A tryptophan on a β-strand, with small hydrophobic residues nearby and lysines all around, marks this site on the small ribosomal subunit protein uS11. The binder is a 75-residue miniprotein.

Target sequence: MVKKVKKEKKYVAVGNAYVTTSFNNTKITITDTNGNVIAWCSSGINKFKGAKKSTPFAAQTNAEIACKKARDFGLKNIIYLYIKGPGAGKESAARVISQYFKVQYIKEITPVPHNGCRPRKKRRV

Starting binder: PNPFAGFVGGVDAEDPDDQRNARSFLRYYLDQFDSDEDLERAVRESIREYGQGVSPEEAERIIRMFLRIYRELLQ

A model of the two together, with the target as the first chain:
């Protein structure tokens, strides 16, 4: 038993952000420049029903929660915003993060899930 | 206030990535808690505030995850 409520949070002015979407989950992770996680939010499978787990709404909600926590650390600048995963949720999350912080670079890693089924034919092969 | 305010209910305690993130996050806030009970109270408050409905079983898993991590970090 002792005190520790009211202890000051650490301050991180510059960091990186990661948006990872999948078929079952949307995760927003914000780190300092050393890779230490200062805030994150993940929608567990039981928070959103089935196909809505990758929706823009879930991604936006998770991003807002993570960004609000990161602002408590004093975060102002994101050097790299990494975006990975399928679907429209990644754009919604990226927009929220850019509204909360000044983002220097955005790197998109995965445009589509797999090549097992082409989305539309531009060419027949 | 509560470092967990409003978001811990969205955590999936069985997801290895969430477990790792929780460890990194709790390391930043380790000084905010004096005891297992203090941490558990903060986590319970965050789950209650999350607003999306967390089952008692999910809540217990989240709490156990944070307590396990907290004890490991205090070594």
């Amino acid at each position: 038993m002792v005190k520790k409520v009211k202890k000051e949070k650490k301050y991180v002015a510059v960091g990186n952000a990661y948006v990872t979407t999948s078929f079952n989950n949307t995760k927003i992770t914000i780190t300092d420049t050393n890779g230490n996680v200062i805030a994150w939010c993940s929608s567990g499978i039981n928070k959103f029903k089935g196909a809505k787990k990758s929706t823009p709404f879930a991604a936006q909600t998770n991003a807002e929660i993570a960004c609000k926590k990161a602002r408590d650390f004093g975060l102002k600048n994101i050097i790299y915003l990494y975006i990975k995963g399928p679907g429209a949720g990644k754009e919604s999350a990226a927009r929220v993060i850019s509204q909360y912080f000044k983002v220097q670079y955005i790197k998109e890693i995965t445009p589509v899930p797999h090549n097992g089924c082409r989305p539309r034919k531009k060419r027949r092969v | 206030p509560n470092p967990f305010a409003g978001f811990v209910g969205g955590v999936d305690a069985e997801d290895p990535d969430d477990q790792r993130n929780a460890r990194s996050f709790l390391r930043y806030y380790l000084d905010q808690f004096d005891s297992d009970e203090d941490l558990e109270r903060a986590v319970r408050e965050s789950i209650r505030e999350y607003g999306q409905g967390v089952s008692p079983e999910e809540a217990e898993r989240i709490i156990r995850m944070f307590l396990r991590i907290y004890r490991e970090l205090l070594q």

All structures and binding effects described here are computed, and none is measured.

The binder meets the target's Trp40 and its surroundings mainly with its N-terminal loop and first helix. Each variant is compared with the parent sequence, the best design up to that point. Mutated residues belong to the binder, and the residues they touch belong to the target.

## Variant 1

Problem: In the first helix, Asp17 grazes Lys27, Phe25 lies against Ile38 and Trp40, and Tyr29 meets Phe73. What does Asp17Leu + Phe25Asp + Tyr29Phe do?

Solution: It is predicted to weaken binding, and the parent stays. No reliable pose emerges. A carboxylate between hydrophobic side chains makes Phe25Asp a plausible cause.

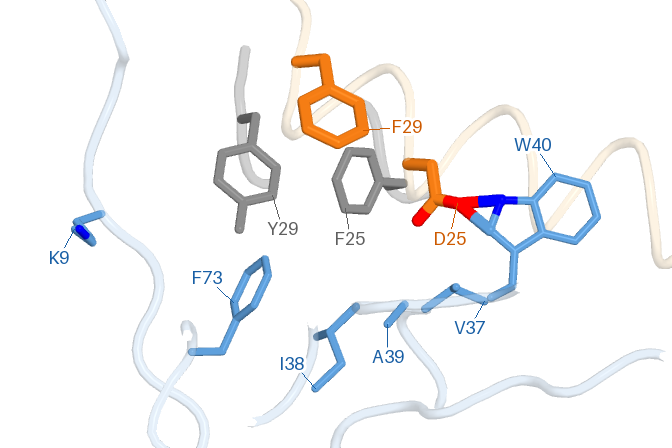
Phe25Asp and Tyr29Phe near target Ile38, Trp40 and Phe73, with old side chains gray, new ones orange and target residues blue. In every panel, a dashed line is a polar contact in that particular model; some don't hold up in repeat predictions, and the text doesn't count them.

## Variant 2

Problem: Loop residue Phe7 contacts Trp40, Ile65 and Lys69, while Tyr50 in the second helix skims Lys47 and Ile65. How does Phe7Leu + Tyr50Gln fare?

Solution: Predicted binding is essentially unchanged, so the parent is kept. Leu7 reaches only Lys69, Gln50 makes no lasting contact, and binder Glu58 loses its salt bridge to target Lys47. Neither ring seems essential.

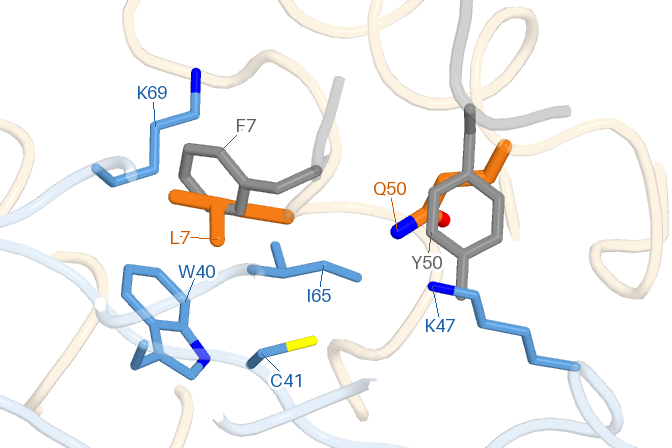
Phe7Leu and Tyr50Gln with target Trp40, Lys47, Ile65 and Lys69.

## Variant 3

Problem: Val11 rests on Trp40, Asn21 hydrogen-bonds to Thr29 and touches Val37 and Trp40, and Phe33 has no regular partner. What follows from Val11Leu + Asn21Phe + Phe33Tyr?

Solution: The calculation disfavors it, and it is dropped. Its placement is uncertain. Enlarging two neighbors of Trp40 at once may crowd that ring.

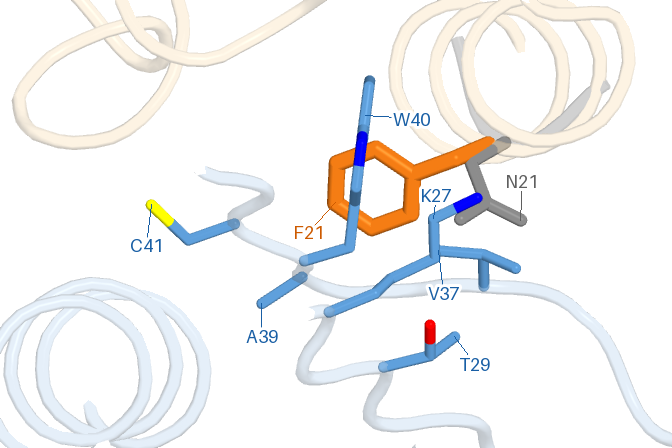
Asn21Phe laid onto the parent's pose, near target Thr29, Val37 and Trp40.

## Variant 4

Problem: Phe25 covers Ile38 and Trp40, Gly53 brushes Lys47, and Phe66 in the third helix just reaches Trp40. What about Phe25Thr + Gly53Tyr + Phe66Tyr?

Solution: A predicted loss leaves the parent in place, and no convincing complex forms. Threonine probably covers too little of the hydrophobic patch, though the other mutations may contribute.

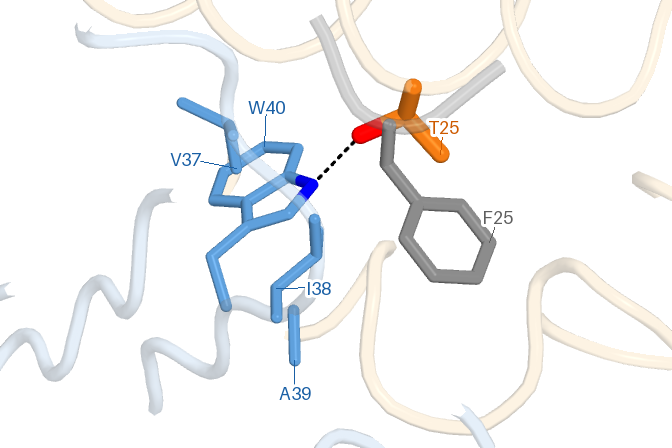
Phe25Thr beside target Ile38 and Trp40.

## Variant 5

Problem: Loop residues Gly9 and Val54 both lightly touch Lys47. How does Gly9Glu + Val54Met compare?

Solution: The pair is disfavored by the calculation and set aside. There is no dependable pose, and such faint original contacts do not explain why.

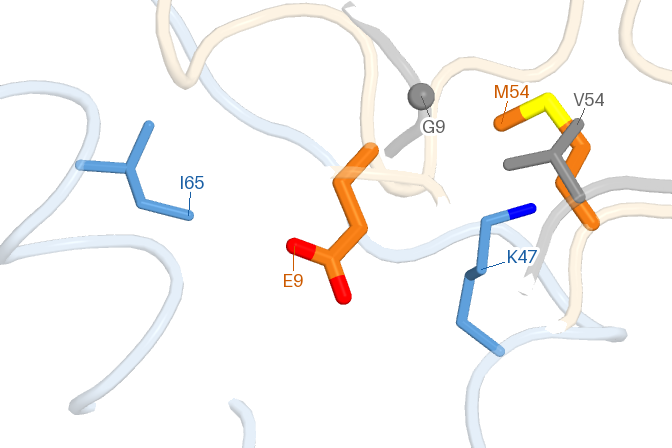
Gly9Glu and Val54Met laid onto the parent's pose, with target Lys47 and Ile65.

## Variant 6

Problem: Phe7 contacts Trp40, Ile65 and Lys69, and Gly9 grazes Lys47. Tyr28 hydrogen-bonds to Asp32 amid Lys10, Val12, Asn36, Ile38 and Phe73. What does Phe7Leu + Gly9Glu + Tyr28Phe do?

Solution: It is predicted to strengthen binding and becomes the parent. The binder shifts, placing Leu7 on Trp40 and Glu9 against Ser43. Phe28 gives up Asp32 and Asn36, keeps its other neighbors and forms a backbone hydrogen bond to Lys10. Shedding the hydroxyl may let the ring settle differently in this largely nonpolar spot, but no mutation can be credited alone.

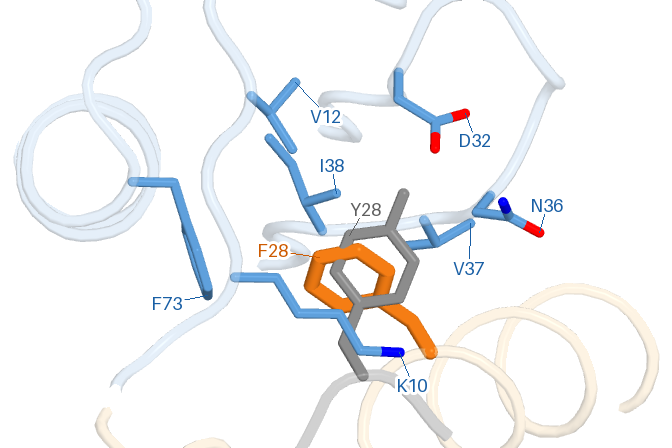
Tyr28Phe among target Lys10, Val12, Asp32, Ile38 and Phe73.

## Variant 7

Problem: Gly10 now makes a backbone hydrogen bond to Ser42, Phe25 touches Val37 and Trp40, and Gly53 is free of the target. What comes of Gly10Trp + Phe25His + Gly53Tyr?

Solution: A large predicted loss rules it out. No credible pose remains. Tryptophan may not fit where the loop approaches so closely, and histidine makes position 25 more polar.

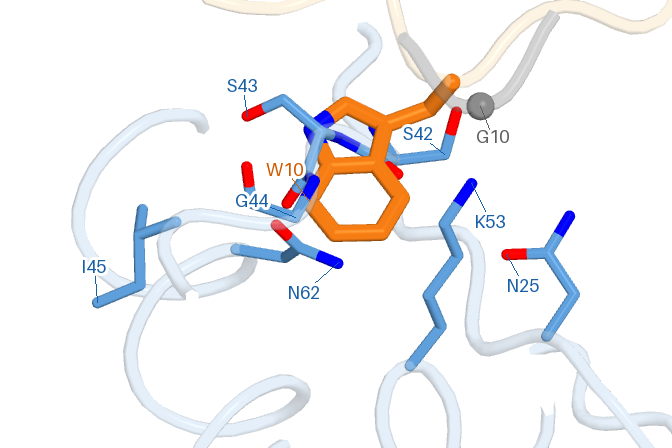
Gly10Trp laid onto the parent's pose, near target Ser42, Ser43 and Gly44.

## Variant 8

Problem: Gly6 shares a backbone-to-backbone hydrogen bond with Ser43, which Glu9 also touches. How does Gly6Ser + Glu9Gly fare?

Solution: Binding is predicted to weaken, so the parent stands. Ser6 only skims Cys41 and Ile65, and Gly9 only skims Ser42 and Gly44. Losing both holds on Ser43 probably loosens the loop.

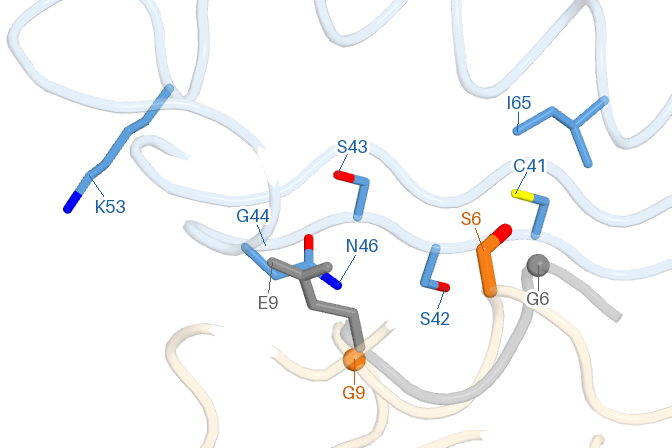
Gly6Ser and Glu9Gly near target Cys41, Ser42, Ser43 and Ile65.

## Variant 9

Problem: Leu7 and Phe66 lean on Trp40, and Phe28 sits among Lys10, Val12, Ile38 and Phe73. What is the effect of Leu7Lys + Phe28Tyr + Phe66Met?

Solution: The calculation strongly disfavors it, and it is discarded. The binder cannot be placed reliably. Two hydrophobic partners of Trp40 change together, one becoming positive on a lysine-rich surface, so the restored hydroxyl need not be the cause.

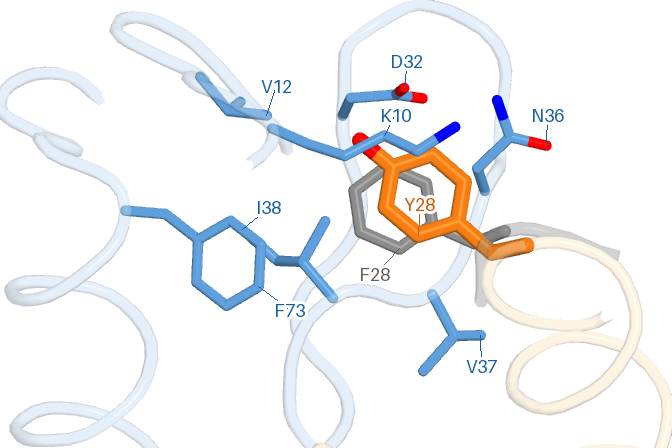
Phe28Tyr with target Lys10, Val12, Asp32, Ile38 and Phe73.

## Variant 10

Problem: The backbone of Pro3 hydrogen-bonds to Lys69, and Leu7 touches Trp40. What does Pro3Ser + Leu7Val bring?

Solution: It brings a predicted loss and is not kept. Val7 still reaches Trp40, but Ser3 leaves the target, and binder Asp18 and Ala22 stop packing against Trp40. A more flexible loop with a shorter side chain may seat the helix less well.

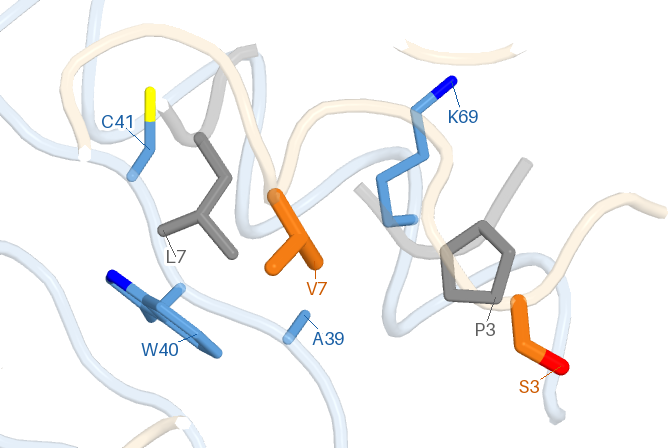
Pro3Ser and Leu7Val with target Trp40 and Lys69.

## Variant 11

Problem: Glu9 lies against Ser43. What happens with Glu9Gln alone?

Solution: This mutation is predicted to weaken binding, and glutamate stays. The pose becomes uncertain. Glutamine is similar in size, so the negative charge probably matters, perhaps through general attraction to the basic target, since Glu9 shows no salt bridge.

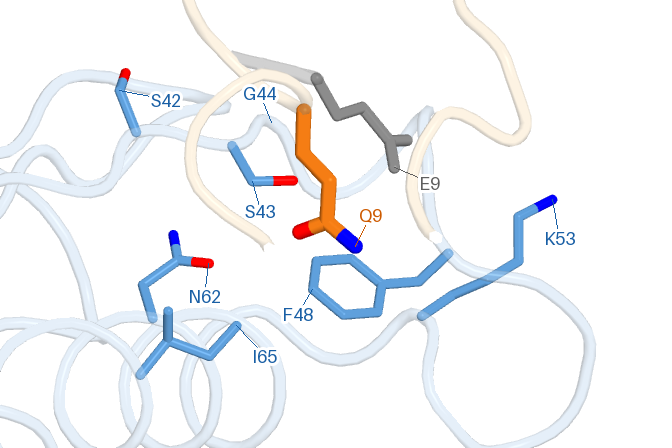
Glu9Gln near target Ser43, Lys53 and Ile65.

## Variant 12

Problem: Phe4 grazes Lys69, Gly6 bonds backbone to backbone with Ser43, and Tyr50 brushes Gly44. How does Phe4Tyr + Gly6Ser + Tyr50Gln compare?

Solution: A large predicted gain makes it the parent. The pose shifts, with Tyr4 against Phe73, Ser6 faintly touching Lys69 and Asp72, and Gln50 off the target. Binder Leu7 and Glu9 take over backbone hydrogen bonds to target Lys69 from Pro3 and Ala5. Leu7 leaves Trp40, and Glu9 meets Ile65. The loop seems to fit better along the target's helix, though the mutations' shares are unknown.

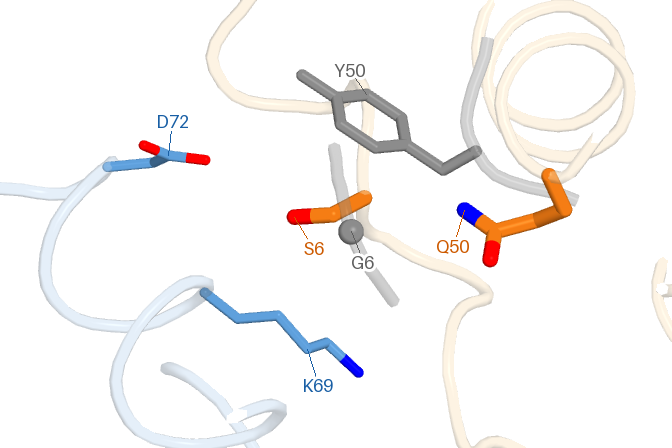
Gly6Ser and Tyr50Gln, with the old binder laid onto the new pose, and target Lys69 and Asp72.

## Variant 13

Problem: Asp18 hydrogen-bonds to Ser42, Ala22 sits against Trp40, and Arg27 has no steady partner. What does Asp18Arg + Ala22Arg + Arg27Phe do?

Solution: It is predicted to weaken binding sharply and is dropped. No trustworthy pose is found. Two long, positive side chains probably crowd Trp40 and repel the target's nearby Lys27.

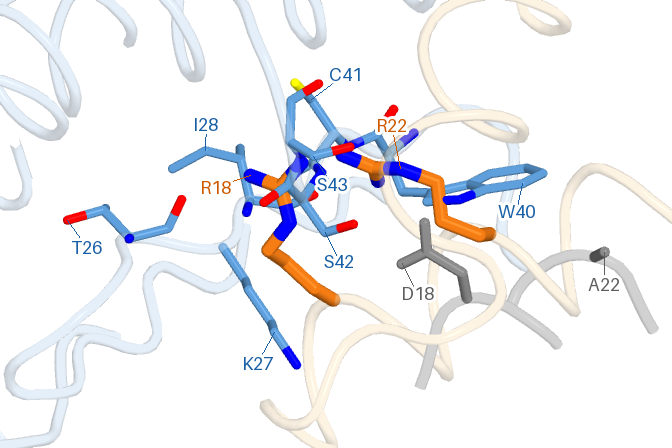
Asp18Arg and Ala22Arg laid onto the parent's pose, near target Lys27, Trp40 and Ser42.

## Variant 14

Problem: Ala42, in the second helix, makes no sustained target contact. What is the effect of Ala42Ile?

Solution: It is favored by the calculation and carried forward. Ile42 also stays off the target, while binder Pro3 gains contact with target Phe73. The contacts offer no direct explanation, though better packing within the binder is possible.

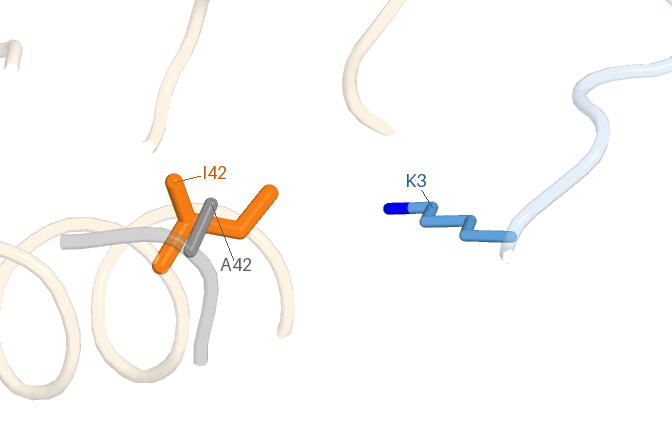
Ala42Ile with target Lys3.

## Variant 15

Problem: Glu9 touches Ile65 and bonds through its backbone to Lys69, while Tyr29 contacts Lys10, Ile38 and Phe73. How does Glu9Gly + Tyr29Phe fare?

Solution: The predicted loss is large, and the parent remains. Phe29 keeps the same neighbors, but Gly9 pairs with the backbone of Ser42 and the pose moves. Binder Pro3 and Phe25 both lose target Phe73. Given Glu9Gln, removing the glutamate is the likelier cause.

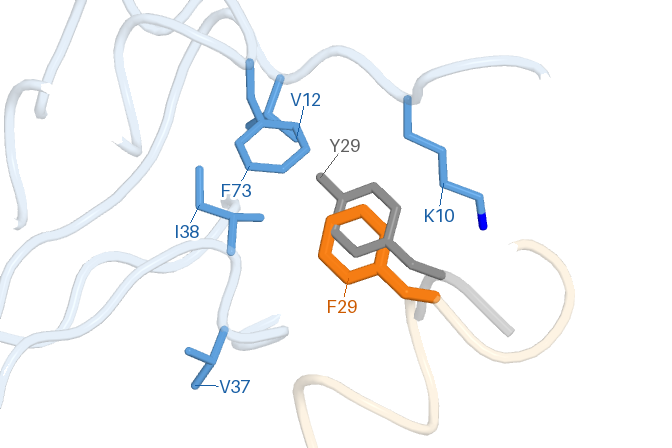
Tyr29Phe with target Lys10, Ile38 and Phe73.

## Variant 16

Problem: Ala22, Phe25 and Phe66 all touch Trp40, and Phe25 also reaches Ile38 and Phe73. What follows from Ala22Phe + Phe25Asp + Phe66Tyr?

Solution: The variant is heavily disfavored by the calculation and left behind. Its docking is unresolved. Added bulk, a charge and a hydroxyl together probably spoil the nonpolar fit around Trp40.

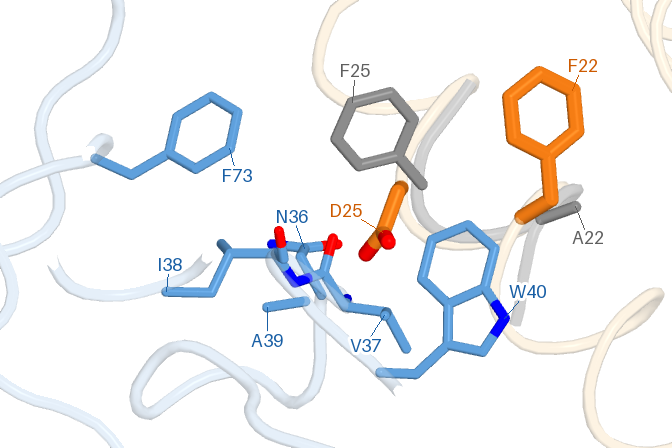
Ala22Phe and Phe25Asp laid onto the parent's pose, near target Ile38, Trp40 and Phe73.

## Variant 17

Problem: The backbone of Leu7 hydrogen-bonds to Lys69. What does Leu7Ile do?

Solution: The swap gives a predicted loss, so leucine is retained. Ile7 lacks the hydrogen bond and only grazes Trp40 and Lys69. Branching next to the backbone, shared by the valine tried earlier, may hinder the loop's shape.

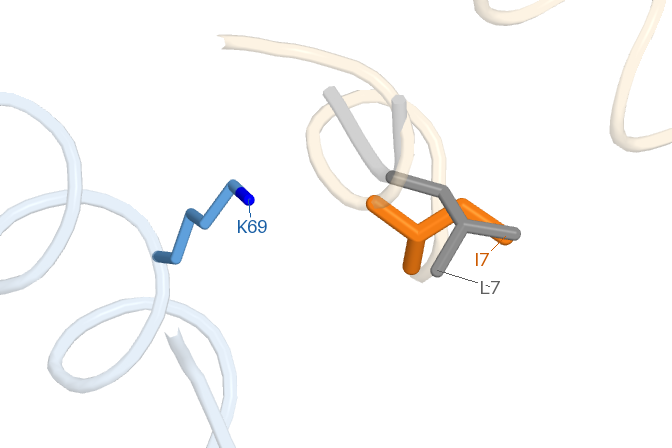
Leu7Ile beside target Lys69.

## Variant 18

Problem: Tyr4 rests on Phe73, Ser24 touches Val37 and hydrogen-bonds to its backbone, and Asp38 is away from the interface. What about Tyr4Lys + Ser24Thr + Asp38Asn?

Solution: Predicted binding weakens greatly, and the parent is unchanged. No pose is well supported. The variant loses an aromatic contact and becomes more positive, and threonine's methyl may crowd Val37.

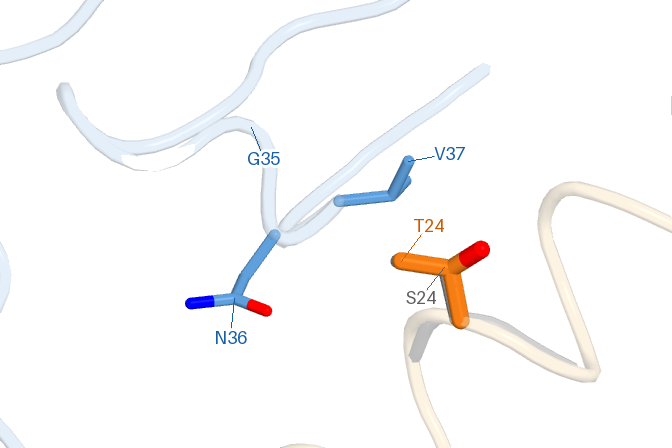
Ser24Thr near target Gly35, Asn36 and Val37.

## Variant 19

Problem: Ser6 skims Lys69 and Asp72, while Asn21 hydrogen-bonds to Thr29 and touches Val37 and Trp40. How does Ser6Arg + Asn21Tyr compare?

Solution: The pair is predicted to strengthen binding and is adopted. Arg6 forms a salt bridge with Asp72 and lies along Lys68 and Lys69, despite the like charge of Lys68. Tyr21 rests against Thr29 and Trp40. Binder Gly10 and Asp18 gain hydrogen bonds to target Ser43 and Trp40, respectively. Either mutation could drive the gain. The earlier loss involving Asn21Phe came with other mutations, so it need not count against a ring here.

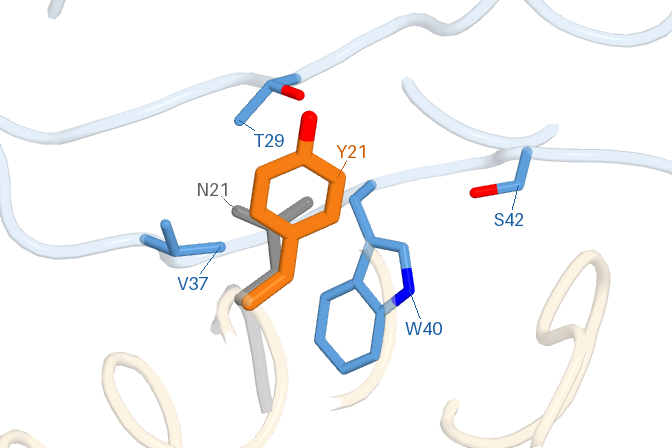
Asn21Tyr with target Thr29, Val37 and Trp40.

## What the target wants

Variant 19 is the best design overall, with a confidently modelled interface and a large predicted gain over the start. It carries Phe4Tyr + Gly6Arg + Phe7Leu + Gly9Glu + Asn21Tyr + Tyr28Phe + Ala42Ile + Tyr50Gln.

Final binder: PNPYARLVEGVDAEDPDDQRYARSFLRFYLDQFDSDEDLERIVRESIREQGQGVSPEEAERIIRMFLRIYRELLQ

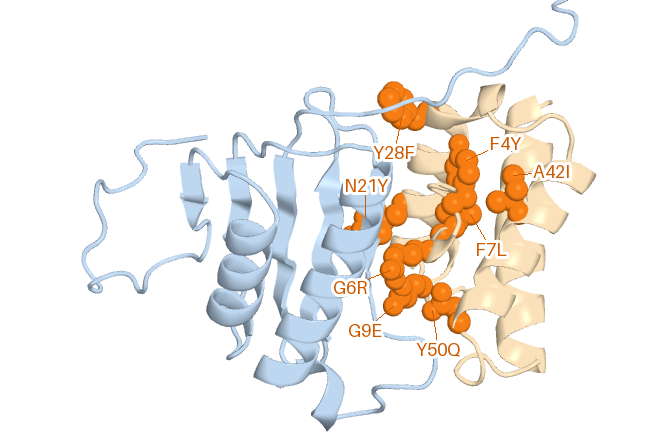
The final complex, with the target pale blue, the binder pale orange and side chains that differ from the start as orange spheres.

The predictions favor a largely nonpolar cover for the target's Trp40, supplied by binder Val11, Tyr21, a small Ala22, Phe25 and Phe66. Binder rings at positions 4, 25, 28 and 29 extend it over the target's Val12, Ile38 and Phe73. Every variant with a polar residue at position 25 is disfavored, although each carries other mutations.

In the binder's loop, the calculations prefer leucine to isoleucine at position 7 and glutamate to glutamine at position 9, with both backbones bonded to target Lys69. The favored design also keeps Gly10 close to target Ser42 and Ser43, and a small Ser24 bonded to target Val37.

Around the rim, the predictions favor acidic residues, with binder Asp15 and Asp17 meeting target Lys27 and Asp34 meeting Lys7. They suggest avoiding added positive charge unless it has a partner, as binder Arg6 has in target Asp72, and avoiding bulk at binder positions 10 and 22.